# What does a RidA family protein want from a minibinder?

A glycine sits in a loop just past one of the target's helices, and with no side chain it leaves the backbone open to a binder's approach. The target is a RidA family protein from Alphaproteobacteria, and the binder has 70 residues. All structures and outcomes here are computed predictions, untested by experiment.

Target sequence: MPPSSRPSSIRRLEPTGRLSQAVVWRGLVRISGQVAGERPPADIEAQTRLVLERLDTRLAEAGTDRLHLLSAEVFLADMADFAAMNRVWEAWIDPQAQPARITVQTPMTRPDWRVAVAAWAVLPER

Starting binder: SEAQRQRALAFLRRHFAALLKIYDKNKDTKSSSYSKERIIGIAKWNAEYLGVPESDPVLQEFIRQLRARQ

The predicted pose of the binder on its target:
Amino acid sequence: MPPSSRPSSIRRLEPTGRLSQAVVWRGLVRISGQVAGERPPADIEAQTRLVLERLDTRLAEAGTDRLHLLSAEVFLADMADFAAMNRVWEAWIDPQAQPARITVQTPMTRPDWRVAVAAWAVLPER
Amino acid sequence: SEAQRQRALAFLRRHFAALLKIYDKNKDTKSSSYSKERIIGIAKWNAEYLGVPESDPVLQEFIRQLRARQ
């Protein structure tokens, strides 16, 4: 039985004990919030580059890429970082394949994480 | 169709190049969960999803390249 033919087949990628880094179901991809790791750089632009690099890794693991993003949720510890985050985002995103996006300010689960990004994407057409 | 097959193979070539980069970047980190076996599993699943058989030369060449890597 091909694994992709089952409606209830859910593929769970890179579990961390508490969550999956990505979940794939019927061509829909949900990626957990990506953060700048255990030793994040202090600089917000450097953190954002690392977060987006990790997002690229999750997309590739799922079998897709940033050209297939549907939406992104950006979380900032401080909205004062909005312009700096956007400089990195705009250099990273394909100008012909921008996803829907929301950016919100929220406390992070660690004080040294300044940005997190979660996303939805789709697999390439079969 | 032949068009679907060629589109799938074009995507897979780019995708496999990305997977090799991910392996190279993460192979020396102690906290990395990326083994050759896991990456091969990802590649096989993605090829199957797009209707490309495991015997296809594009997938087999990727597997050979990954297995040969330090």

Each step makes one or more swaps in the parent, the best design so far, and is judged against it.

## Around the glycine loop and the target's tail

Should H15K/N46S be avoided? Yes, predicted binding drops sharply. In the parent, H15 on helix 1 rests against the target's A60 and G63, while N46 on helix 2 also meets G63. The variant cannot be placed reliably on the target, so neither swap can be singled out, and the parent stays.

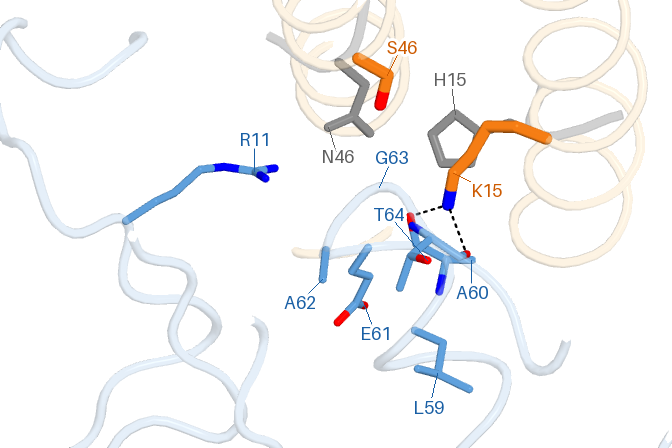
H15K/N46S near the target's A60, G63 and T64, with old side chains in gray, new ones in orange and target residues in blue. Throughout, dashed lines are the polar contacts of just the one model drawn; the discussion ignores those that don't recur across predictions.

Does Q4R make the binder stick better? Yes, it improves predicted binding and is carried forward. Q4, early in helix 1, only grazes the target's R126, whereas arginine lies against it. Both are positively charged, so the gain may come from longer reach and the ability of arginines to stack their flat ends.

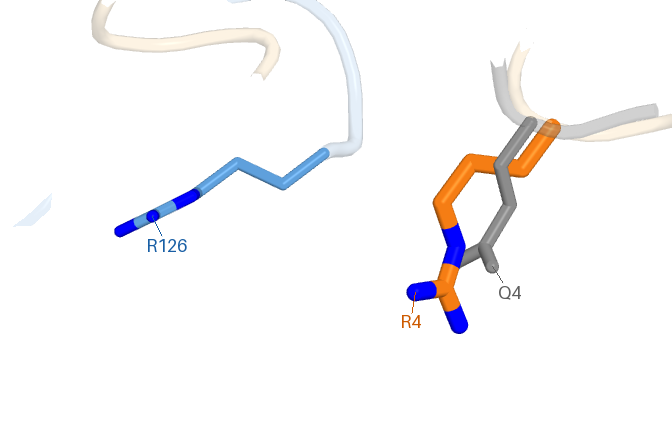
Q4R beside the target's R126.

What does N46M/Y49W do to affinity? Modelled affinity increases, and both helix 2 swaps join the parent. M46 keeps the contact with the target's G63 and adds P124. W49 retains tyrosine's contacts with L123 and R126, reaches G27 and hydrogen bonds to the backbone of P124.

Elsewhere, the binder's L50 now meets P124 and its H15 hydrogen bonds to the backbone of A60, though its K25 stops packing against E53. Larger, less polar side chains seem to suit the leucine and proline of the target's tail, but the credit belongs to the pair.

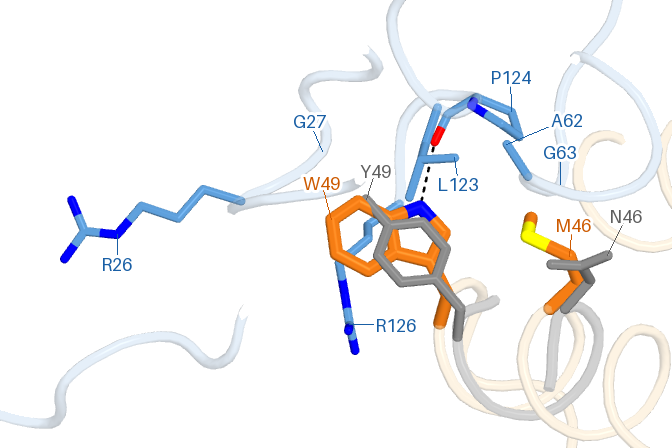
N46M/Y49W among the target's G27, G63, L123, P124 and R126.

## Along the target's helix

Could I42V cost the binder some grip? Yes, the predicted grip loosens, so isoleucine stays. I42 on helix 2 leans on the target's E61, while valine, a carbon shorter, only brushes A60 and E61. That carbon probably closes the gap between the helices.

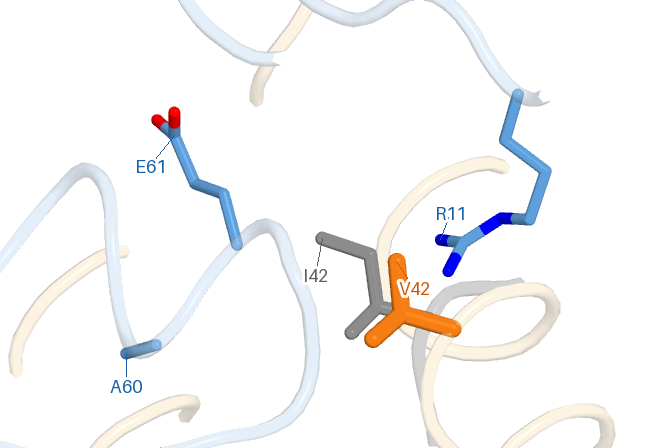
I42V facing the target's R11, A60 and E61.

Is H15L bad news for binding? No, the prediction is good news, and L15 enters the parent. Leucine gives up histidine's hydrogen bond to the target's A60 backbone but still covers A60 and G63, and the binder's M46 gains contact with L123. An alanine and a glycine make a small, uncharged surface where a snug nonpolar fit may be worth more than that bond.

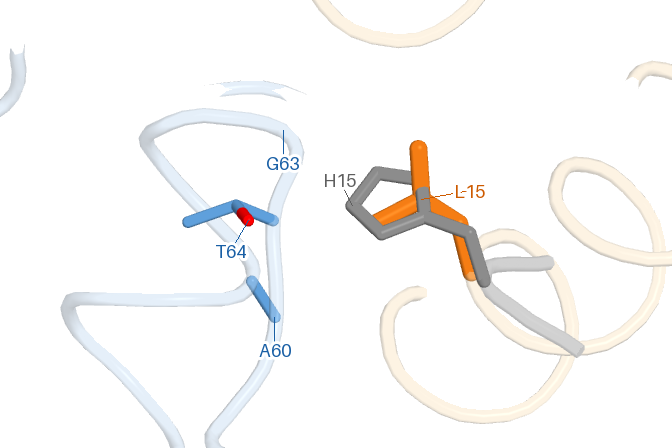
H15L over the target's A60, G63 and T64.

Is L15I/Y34W best avoided? Yes, computed binding falls steeply, and the pair is dropped. I15 still touches the target's A60 and G63 and adds T64. In the binder's loop, Y34 by now hydrogen bonds to the target's E61, and tryptophan trades that bond for packing against T57 and E61. The binder's R38 gains a salt bridge with E61, while its M46 loses L123. These contacts alone do not explain so large a fall.

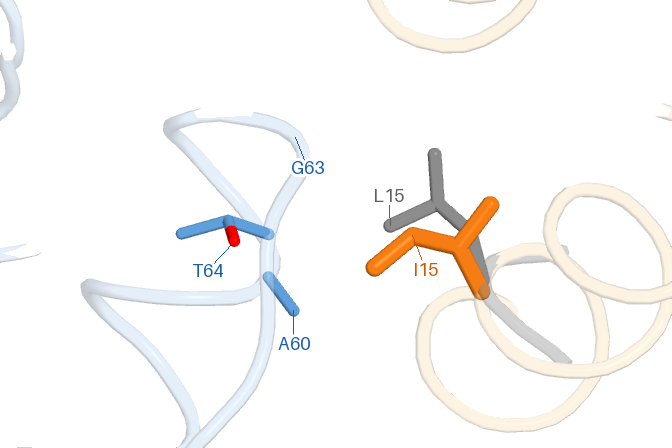
L15I next to the target's A60, G63 and T64.

Does Y34W alone help the binder stick? No, predicted binding stays roughly where it was, and the parent keeps Y34. Tryptophan makes the same trade at the target's T57 and E61, and the binder's R38 again pairs with E61. This time M46 keeps its contacts, and K25 packs against the target's E53. That points to L15I as the main cause of the previous loss, perhaps because isoleucine branches next to the backbone and fits this close approach poorly.

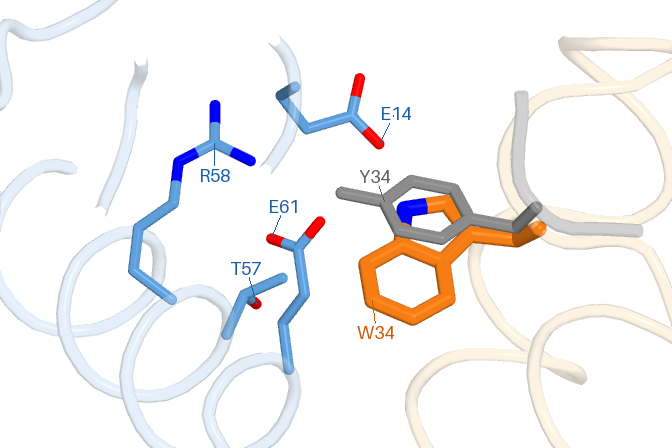
Y34W with the target's E14, T57, R58 and E61.

## Toward the target's R11 and E14

How does W45S affect affinity? It has no discernible effect in the prediction, and W45 is retained. This helix 2 tryptophan lies across the target's R11 and L123, whereas serine hardly reaches R11. Despite its size, the ring apparently contributes little.

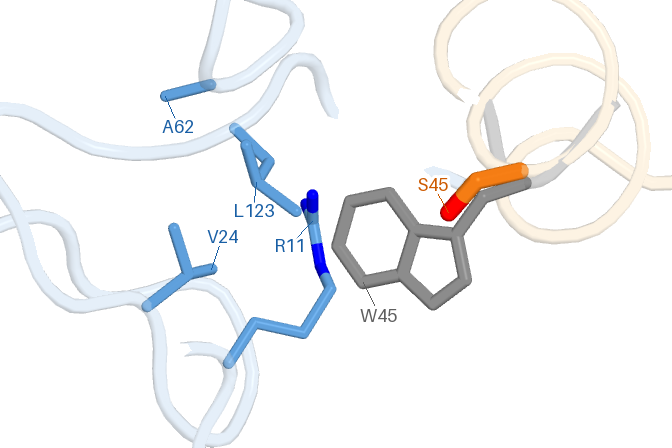
W45S near the target's R11, V24 and L123.

Could R4I/R38M weaken the binder's hold? Yes, the modelled hold loosens, and both arginines stay. In this parent, R4 only skims the target's R126, and isoleucine loses even that. R38 on helix 2, which starts out in a salt bridge with the target's E14, now has no lasting partner, and methionine just brushes E14. Such faint contacts leave the loss unexplained.

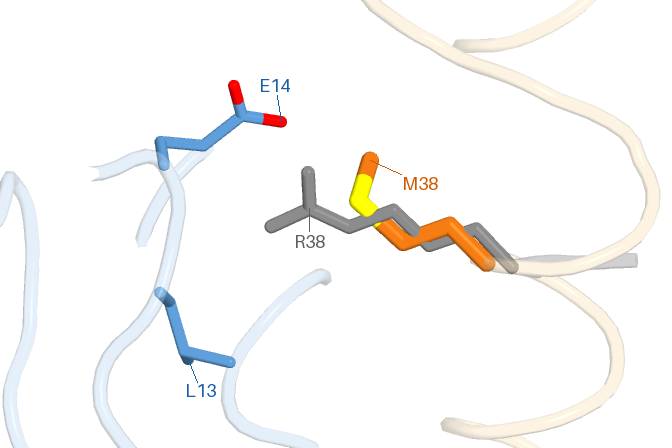
R38M beside the target's L13 and E14.

Does R38H spell bad news for binding? No, it is predicted to be neither good nor bad, and the parent is unchanged. Neither side chain touches the target steadily. Nearby, the hydrogen bond to the target's E14 passes from the binder's S33 to Y34, with S33 still alongside. Arginine seems dispensable here, which casts suspicion on R4I in the previous step, although methionine need not behave like histidine.

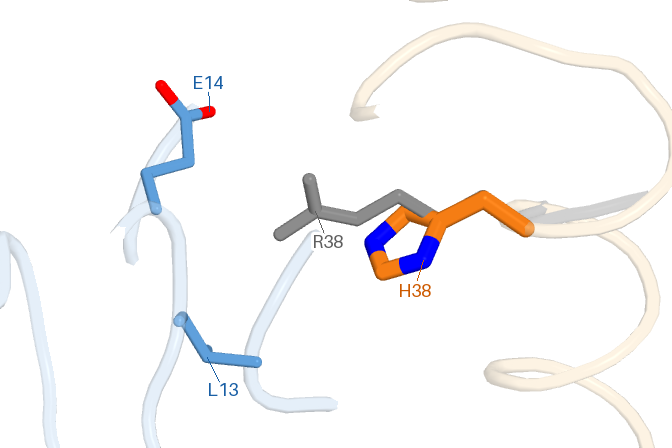
R38H near the target's L13 and E14.

## The middle of the site

Should M46W be avoided? Yes, expected binding drops heavily, so M46 remains. Methionine nestles among the target's G63, L123 and P124, but with tryptophan no dependable bound arrangement emerges. A rigid double ring is probably too bulky for a space that a slim, flexible chain can fill.

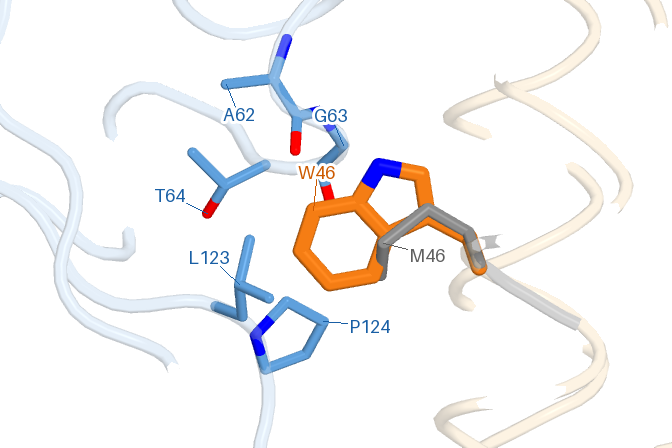
M46W, laid onto the parent's pose, with the target's G63, L123 and P124.

Does A18S make the binder stick any better? No, computed binding is about the same, and alanine stays. Either residue at this helix 1 position makes only glancing contact with the target's A60, so the added hydroxyl seems to find nothing useful to do.

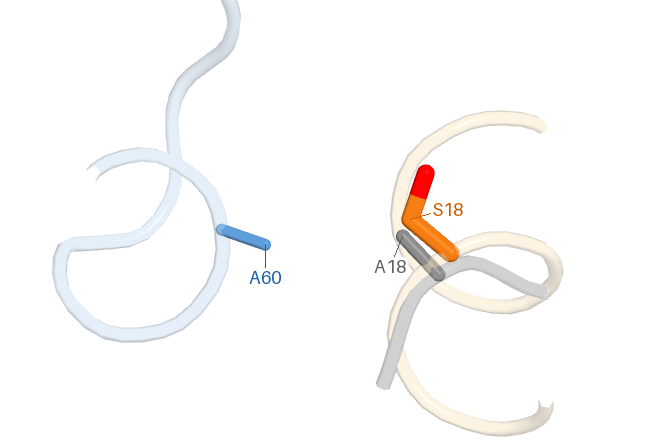
A18S opposite the target's A60.

## Against the target's tail

What is the effect of W49F on affinity? Predicted affinity decreases, and W49 is kept. Phenylalanine still lies against the target's L123 and R126 and makes a backbone hydrogen bond to R126. However, it loses the contact with G27 and the hydrogen bond to the P124 backbone. Tryptophan's wider ring and its NH donor probably both help, which suggests that it contributes to the earlier N46M/Y49W gain.

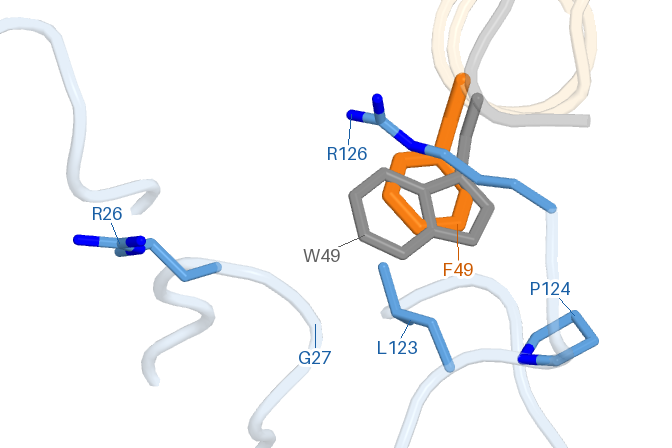
W49F among the target's G27, L123, P124 and R126.

Could R4Q/L50Y cost the binder some of its grip? Yes, the predicted grip loosens greatly, and neither swap is kept. Q4, like R4, scarcely meets the target's R126. L50 on helix 2 rests on P124, whereas tyrosine hydrogen bonds to that residue's backbone and lies against R126. Meanwhile the binder's F11 loses the target's H68, and its M46 loses P124. Tyrosine may displace its neighbours, but R4Q also undoes an earlier gain, so both could contribute.

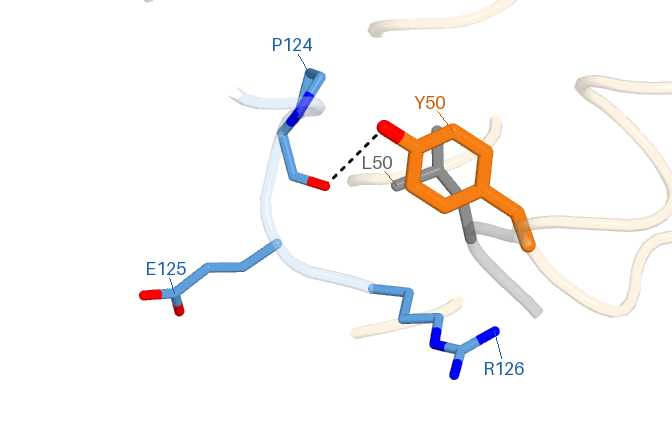
L50Y alongside the target's P124, E125 and R126.

Is R4K bad news for the binder? No, modelled binding is much the same, and R4 stays. Lysine grazes the target's R126 just as arginine does. Since glutamine fares worse, length or positive charge may matter here, though this slight contact does not show why.

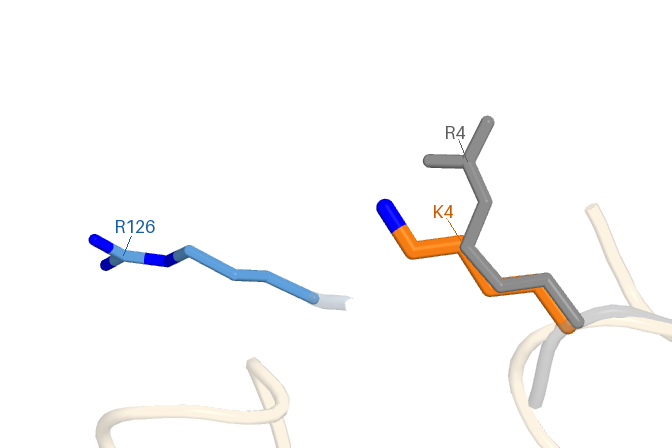
R4K near the target's R126.

Is W45V/W49Q a pair to avoid? Yes, predicted binding drops sharply, and the parent stands. The parent's W45 covers the target's R11 and L123, and its W49 engages G27, L123, P124 and R126. Without them, the binder finds no convincing position. Because W45S is tolerated and W49F is not, W49Q is the likelier cause, although losing both rings may compound the damage.

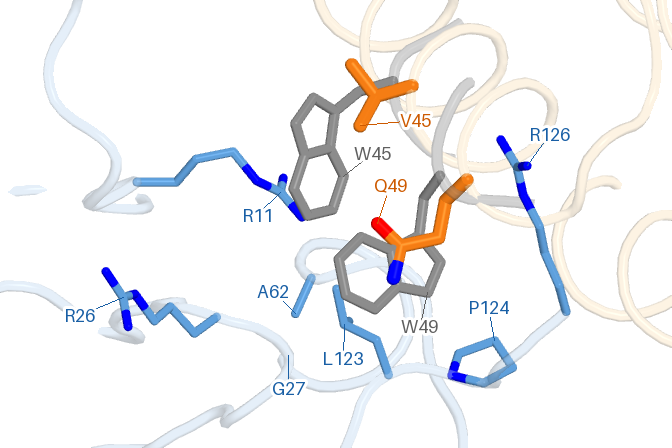
W45V/W49Q with the target's R11, G27, L123, P124 and R126.

## The whole interface

Which design comes out best? It carries Q4R/H15L/N46M/Y49W and is predicted to bind far better than the start, with a confidently modelled interface.

Its sequence: SEARRQRALAFLRRLFAALLKIYDKNKDTKSSSYSKERIIGIAKWMAEWLGVPESDPVLQEFIRQLRARQ

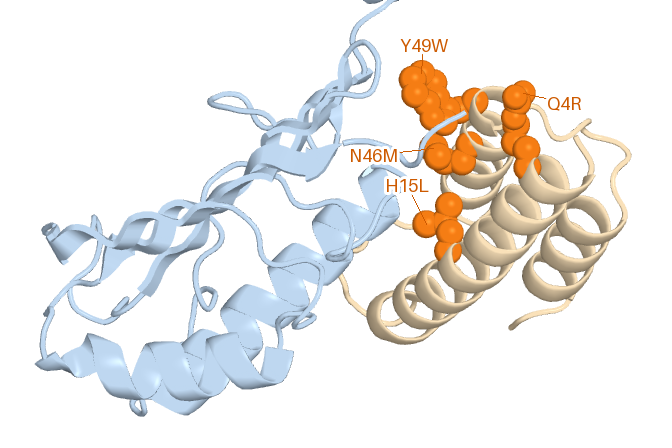
The whole complex, with the target in pale blue, the binder in pale orange and the Q4R/H15L/N46M/Y49W side chains as orange spheres.

So what does this target want? The predictions favor close nonpolar cover over its A60 and G63 and its tail at L123 and P124. On the binder, that means leucine at 15, a flexible methionine at 46 and tryptophan at 49, whose ring can both pack and donate a hydrogen bond. Isoleucine at 42 supplies the reach to the target's E61, and arginine or lysine suits position 4. The binder's F11, L19, I22 and L50 complete the packing, and its K25 forms a salt bridge with E53, though none of these is tested alone.

What is best avoided? The predictions go against shortening 42, overfilling 46 and shrinking 49, and, less certainly, against isoleucine at 4 or 15 and tyrosine at 50. Positions 18, 34, 38 and 45 each tolerate the single swap tried. Overall, the predictions favor a precise fit around the glycine loop and tail over simply adding contacts.